Q: The target is a bacterial nuclear transport factor 2 family protein: MTRHSSAAQSVASAVHTRLLTNRQVVEDFLDLINREGRVRDAFERHVGEEYIQHSPGVANGREAAIELLTGFVSSPGFAPVVKRIVSDHDVVVTFMHLVIDSHPGGLAVVDIWRLNDSKIVEHWDVVQAVPSTSANGNSMF

The starting binder is a nanobody, numbered sequentially along its chain: QVQLQESGGGLVQPGGSLRLSCAASGSISSFVFMGWYRQPPGKQREWVATIILQIIELYADSVKGRFAISRDNAKNTVYLQMNDLKPEDTAVYYCNAHRGSDSSWGQGTQVTVSS

Structure prediction before any mutation:
Amino acid sequence: MTRHSSAAQSVASAVHTRLLTNRQVVEDFLDLINREGRVRDAFERHVGEEYIQHSPGVANGREAAIELLTGFVSSPGFAPVVKRIVSDHDVVVTFMHLVIDSHPGGLAVVDIWRLNDSKIVEHWDVVQAVPSTSANGNSMF
Amino acid sequence: QVQLQESGGGLVQPGGSLRLSCAASGSISSFVFMGWYRQPPGKQREWVATIILQIIELYADSVKGRFAISRDNAKNTVYLQMNDLKPEDTAVYYCNAHRGSDSSWGQGTQVTVSS
């Protein structure tokens, strides 16, 4: 793209901004948090000015989420493994197994992220303990 | 580091109830994991219950349906309600909290269930 008309300049601008899909946004967000422990940086990069929280275990607002996630990522043996990611329209759903040393059976976590203009603006979750037994003999993952 | 102090232990008859408290020296609102462990006489310490993300309750199989963990962030306190107590529940009960690498244990409180 070496020449610009009005339409060509609009295409070039989109290319230069490095368009991320909603899935890629959530993947980078979770990578910053889960692998790098950079919770505040993840929120600054990927979370919008509004952040609507539906998890009953988290107080409203970005700072409450940052504080609690920072506590999680710093836990000894923190080892989240994302098992599935599904993206549809403005929603990304992630399913993960979250383990720490003190609770090696861990948690099954489903997060639902809504994005607007490539920013996370709303969050829900469903969380349960991973049981030691199963009626079907399969893991939850 | 937060400092934890247990209270509420004592002597109780089988079938009785006790409520343990774990008071923290500071705010517990950011603590992801808070819980109770116990050490029966002559045995290793064993896990009893954990409250995660302020609402997710996990219990050892031996206490399910009899014990209930809860927390009150305004009072910086975690509770263990123990009902239908059995002689096997006799132990020193310890409170534990961790937030990342910050991990704290209380001094313990003795629970004795006499047959």

A: All structures and binding outcomes here are computed, not measured.

Q: The first round puts leucine in place of binder Ile52, which touches target Leu107, and threonine in place of Ile56, which touches target Val127. What happens?

A: The modelled interaction gets stronger, and this becomes the reference, the design that further swaps build on. Leu52 meets target Phe72 and Val127, while Thr56 only grazes Val127. Binder Tyr37 and Asp61 gain hydrogen bonds to the target backbone, suggesting a better overall seating.

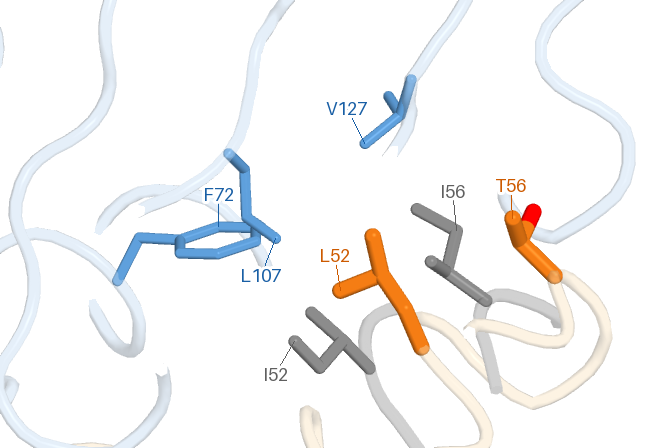
Leucine in place of Ile52 and threonine in place of Ile56 (old side chains gray, new orange), with target Phe72, Leu107 and Val127 (blue). In every panel, a dashed line is a polar contact in that particular model; some don't hold up in repeat predictions, and the text doesn't count them.

Q: What about tyrosine in place of both Leu58, which lies against target Leu107 and Gln128, and Ser101, whose backbone hydrogen-bonds to target Ser74?

A: This is expected to reduce affinity greatly. No reliable binding pose emerges, so contacts cannot explain it.

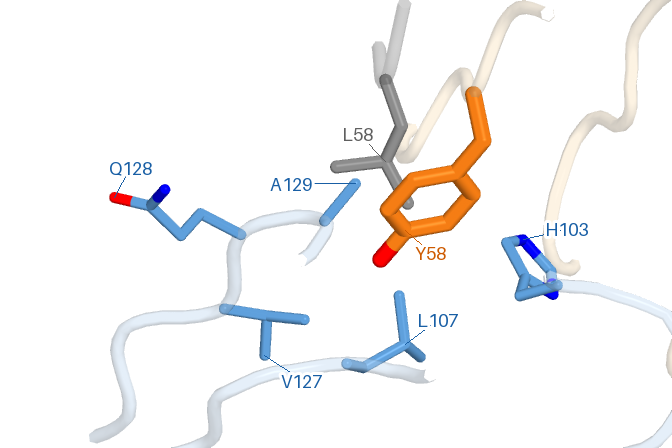
Tyrosine in place of Leu58, with target Leu107 and Gln128.

Q: And tyrosine in place of Phe33, which contacts target Phe72, Ile100 and His103, with glutamate in place of Tyr59, which grazes target Ala129?

A: That is expected to be a weaker binder. Tyr33 trades those partners for target Ser102, and Glu59 makes no lasting contact. The added hydroxyl may suit this largely nonpolar patch poorly.

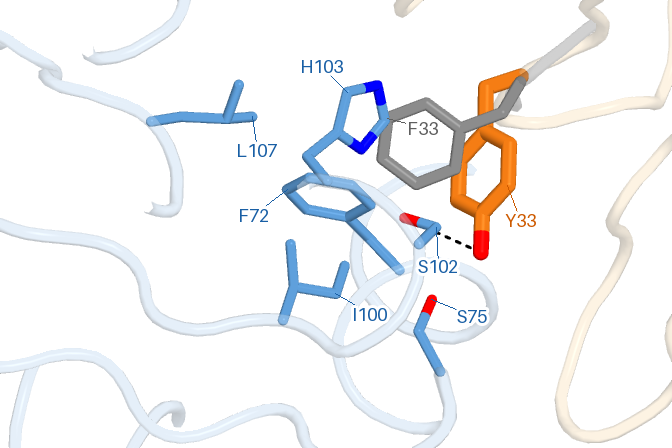
Tyrosine in place of Phe33, with target Phe72, Ile100 and Ser102.

Q: Valine in place of Phe33 on that patch, and tyrosine in place of Leu53, which rests on target Leu68 and Phe72?

A: The modelled interaction gets weaker. Tyr53 meets target Gly57, Val58 and Leu68, but Val33, probably too short, has no steady partner, and binder Val32 loses target Phe72.

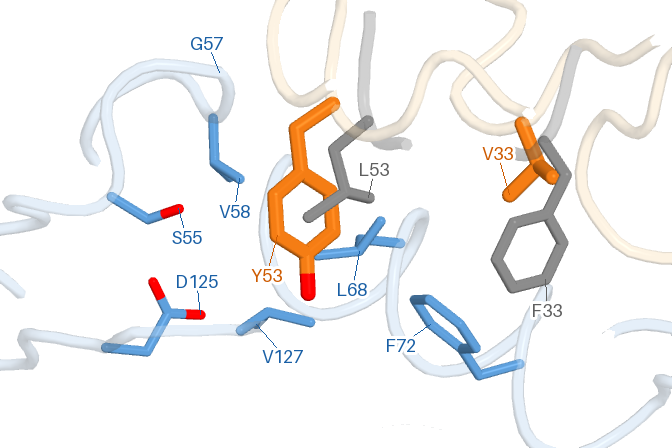
Tyrosine in place of Leu53 and valine in place of Phe33, with target Gly57, Leu68 and Phe72.

Q: How about isoleucine in place of Val32, which touches target Phe72, and asparagine in place of Leu58, beside target Leu107 and Gln128?

A: The pair is expected to reduce affinity. Ile32 adds target Leu68 and Gly71, and Asn58 hydrogen-bonds to the backbone of target Ala129. However, binder Phe33 leaves its patch, which may outweigh these gains.

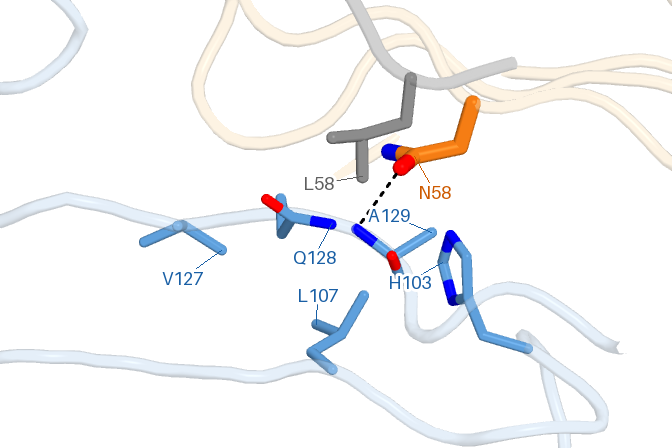
Asparagine in place of Leu58, with target His103, Leu107 and Ala129.

Q: Next is threonine in place of Ile55, which covers target Pro56 and Gly57, and glutamine in place of His98, which hydrogen-bonds to target Ser75 and touches Pro76.

A: This is expected to be a stronger binder and becomes the reference. Thr55 keeps target Pro56, while Gln98 only brushes the target. Contacts thin out, so they do not explain the gain.

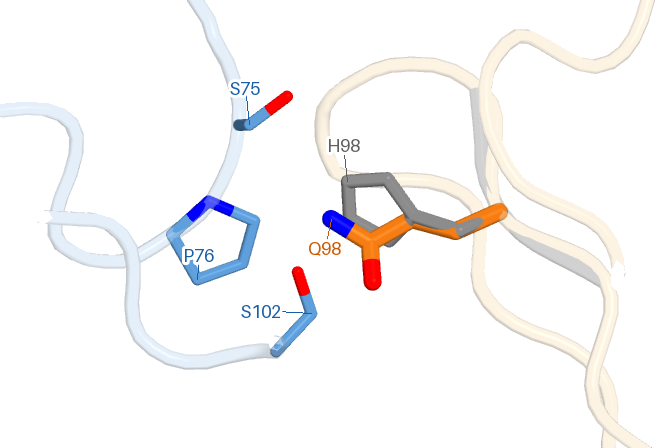
Glutamine in place of His98, with target Ser75, Pro76 and Ser102.

Q: What of asparagine in place of Phe33, on the target's Phe72 patch, and leucine in place of Thr50, which hydrogen-bonds to target His103?

A: The modelled interaction gets much weaker, with no dependable pose. Asparagine probably cannot replace the ring's packing, and leucine's side chain cannot hydrogen-bond.

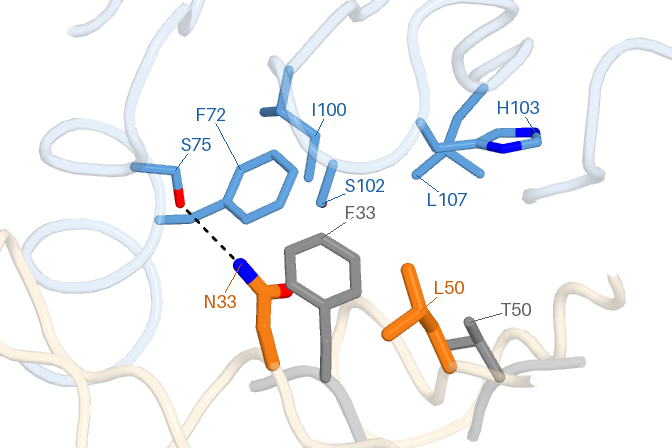
Asparagine in place of Phe33 and leucine in place of Thr50, with target Phe72 and His103.

Q: Aspartate in place of Gln98 and alanine in place of Ser101, both lightly touching the target around Ser75 and Pro76?

A: Predicted affinity is about unchanged, so the reference stays. Asp98 has no stable contact and Ala101 skims target Ser74, suggesting that the old side chains contribute little.

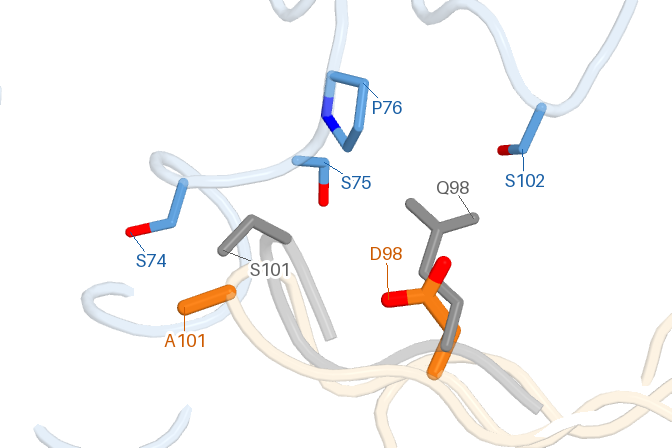
Alanine in place of Ser101 and aspartate in place of Gln98, with target Ser74, Ser75 and Pro76.

Q: And glycine in place of Thr55, which leans on target Pro56, with asparagine in place of Ser101, which skims target Ser74 through Pro76?

A: Expect a much weaker binder. Gly55 only grazes target Gly57, and binder Leu52 loses target Val127, although binder Gln54 gains hydrogen bonds. Glycine may make the CDR2 loop too flexible.

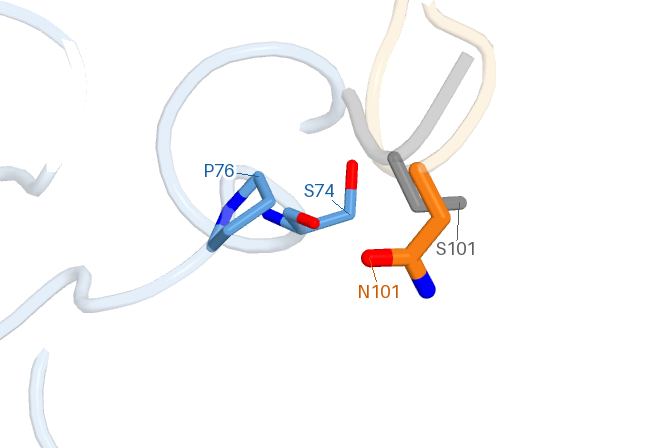
Asparagine in place of Ser101, with target Ser74 and Pro76.

Q: This round has one swap, alanine in place of Leu53, which now contacts target Val58 and Leu68.

A: It is expected to enhance affinity and joins the reference. Ala53 keeps target Leu68, while binder Val32 gains target Gly71 and binder Leu52 regains target Phe72. A smaller side chain seems to let its neighbours settle closer.

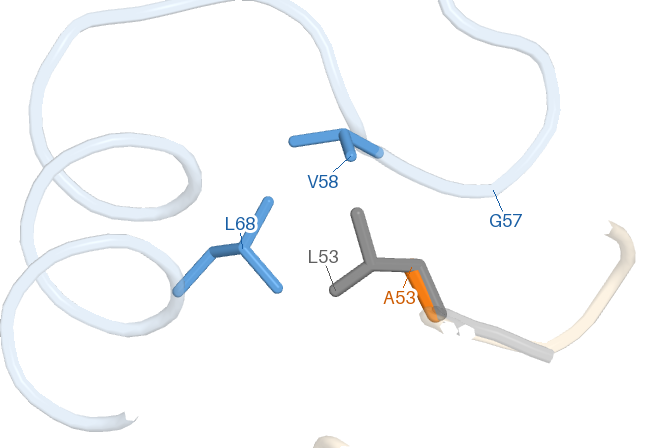
Alanine in place of Leu53, with target Gly57, Val58 and Leu68.

Q: What about methionine in place of Phe33, still against target Phe72, Ile100 and His103?

A: The modelled interaction holds about level, and the reference stands. Met33 keeps only target Phe72, so a sizeable nonpolar side chain reaching that ring may suffice.

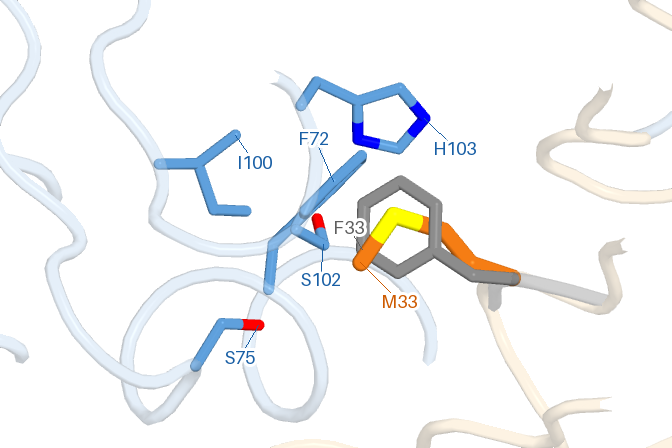
Methionine in place of Phe33, with target Phe72, Ile100 and His103.

Q: Lysine in place of Thr50, the partner of target His103, and threonine in place of Leu52, which touches target Phe72 and Val127?

A: These are expected to reduce affinity sharply, and the pose is uncertain. Lysine may be too long to copy threonine's hydrogen bond, and Thr52 offers less nonpolar surface.

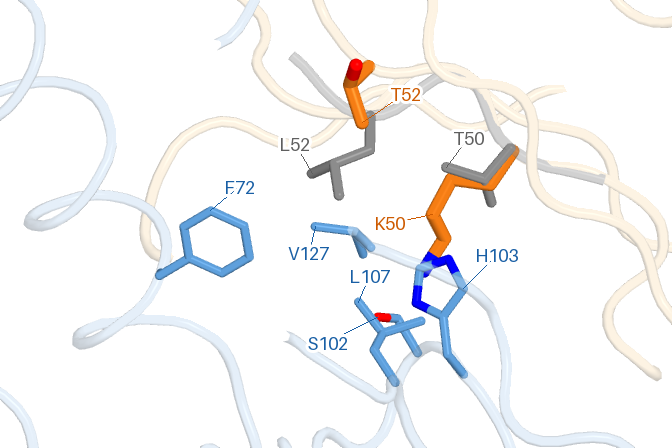
Lysine in place of Thr50 and threonine in place of Leu52, overlaid on the earlier pose with target Phe72, His103 and Val127.

Q: Arginine in place of Phe33 and tryptophan in place of Leu52, both of which contact target Phe72?

A: The result is expected to be a far weaker binder, without a trustworthy pose. Charge and extra bulk plausibly fit this nonpolar surface badly.

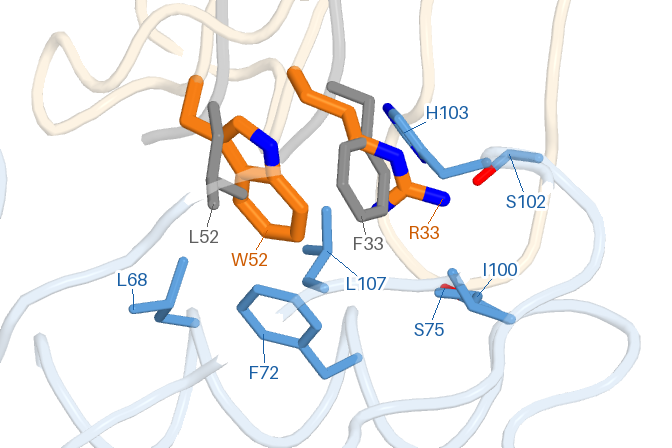
Tryptophan in place of Leu52 and arginine in place of Phe33, overlaid on the earlier pose with target Phe72 and Ile100.

Q: How about proline in place of Ala53, on target Leu68, and phenylalanine in place of Tyr59, which grazes target Ala129?

A: The modelled interaction gets far weaker. Phe59 still grazes Ala129, and Pro53 adds a backbone hydrogen bond to target Gly57. But binder Val32, Trp47 and Leu52 lose packing, perhaps because proline reshapes the loop.

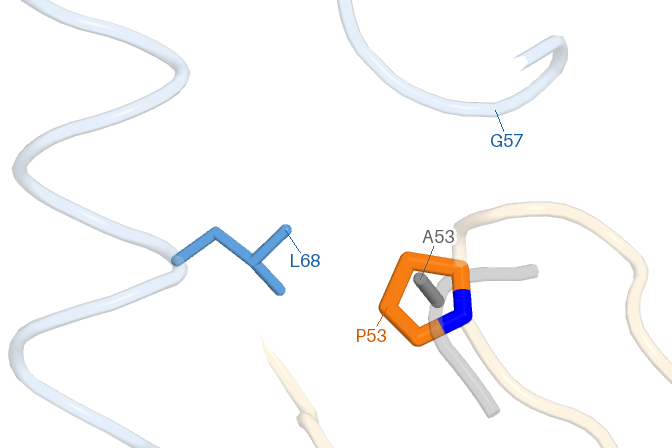
Proline in place of Ala53, with target Gly57 and Leu68.

Q: And leucine in place of both Val32, which lies along target Leu68, Gly71 and Phe72, and Met34, which has no steady target contact?

A: Together they are expected to enhance affinity, giving a new reference. Neither position changes partners, so contacts leave the gain unexplained. Leu32 might fit the target helix more snugly, or Leu34 might support its own loop.

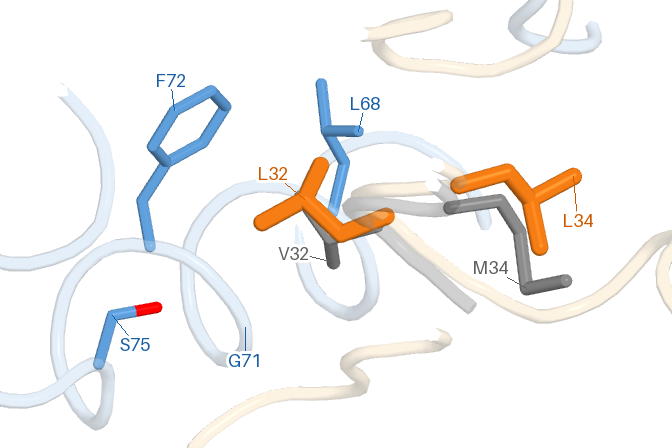
Leucine in place of Val32 and Met34, with target Leu68, Gly71 and Phe72.

Q: Serine in place of Phe33, on the target's Phe72 patch, and leucine in place of Thr55, against target Pro56 and Gly57?

A: A large drop in affinity is expected. Leu55 keeps the same partners, but Ser33 falls out of contact and binder Leu32 loses target Leu68. Lost nonpolar packing is the likely cause.

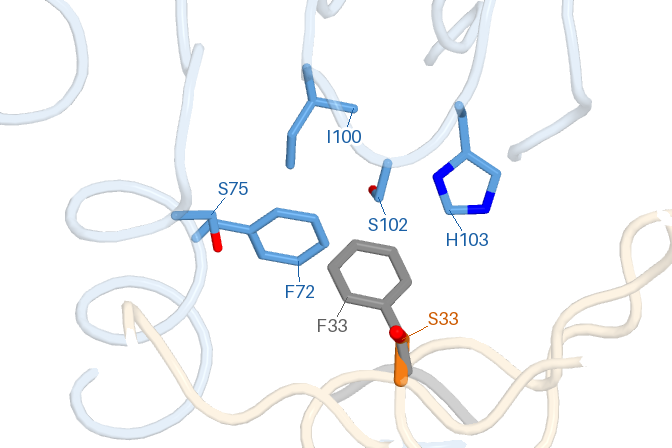
Serine in place of Phe33, with target Phe72, Ile100 and His103.

Q: What of valine in place of Phe33, on that same patch, with phenylalanine in place of Leu58, against target Leu107 and Gln128?

A: The modelled interaction gets much weaker, and no pose is convincing. The earlier design with Val33 kept a pose, so the ring at 58 may add to the harm.

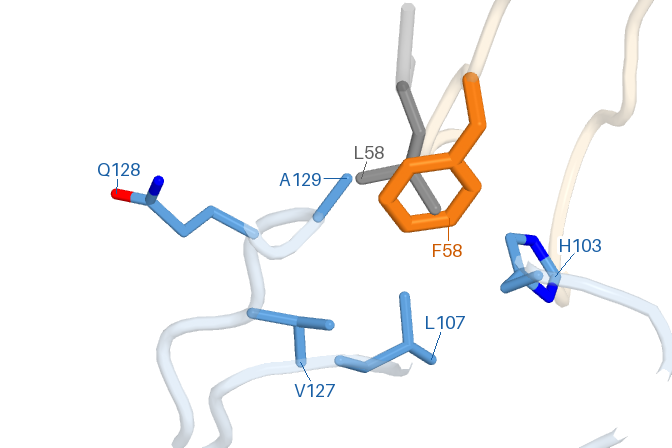
Phenylalanine in place of Leu58, with target Leu107 and Gln128.

Q: Tryptophan in place of Leu58, on target Leu107 and Gln128, and phenylalanine in place of Gln98, which brushes target Ser75, Pro76 and Ser102?

A: This is expected to be a much weaker binder, with no settled pose. Crowding at 58 would fit the other aromatic swaps there, though none is tested alone.

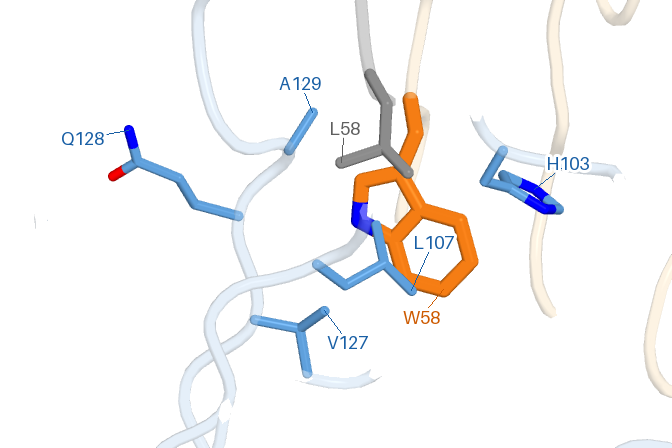
Tryptophan in place of Leu58, with target His103, Leu107 and Gln128.

Q: Which design comes out best?

A: The reference carrying Leu32, Leu34, Leu52, Ala53, Thr55, Thr56 and Gln98. It is expected to be a far stronger binder than the start, and its interface is confidently predicted.

Its sequence is: QVQLQESGGGLVQPGGSLRLSCAASGSISSFLFLGWYRQPPGKQREWVATILAQTTELYADSVKGRFAISRDNAKNTVYLQMNDLKPEDTAVYYCNAQRGSDSSWGQGTQVTVSS

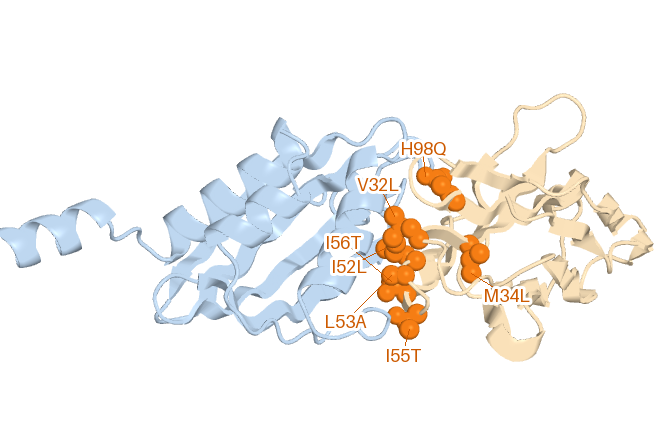
The final complex, with the target pale blue, the binder pale orange and the changed side chains as orange spheres.

Q: What does this target want from a binder?

A: The predictions favor nonpolar packing around target Phe72, from leucines at binder positions 32 and 52 and phenylalanine at 33, where methionine is also tolerated. They favor a small alanine at 53, threonine at 55 against target Pro56 and Gly57, and leucine at 58 against target Leu107 and Gln128.

Around this core, binder Thr50 hydrogen-bonds to target His103. The framework takes part too: Trp47 lies against target His103, Pro104 and Ala129, Tyr37 hydrogen-bonds to target Ser102, and Asp61 to target Ser132 and Thr133.

The predictions disfavor small, polar or charged residues at binder position 33, aromatics or asparagine at 58, leucine or lysine at 50, threonine or tryptophan at 52, proline or tyrosine at 53, and glycine at 55. These warnings all come from paired swaps, so individual blame remains an inference.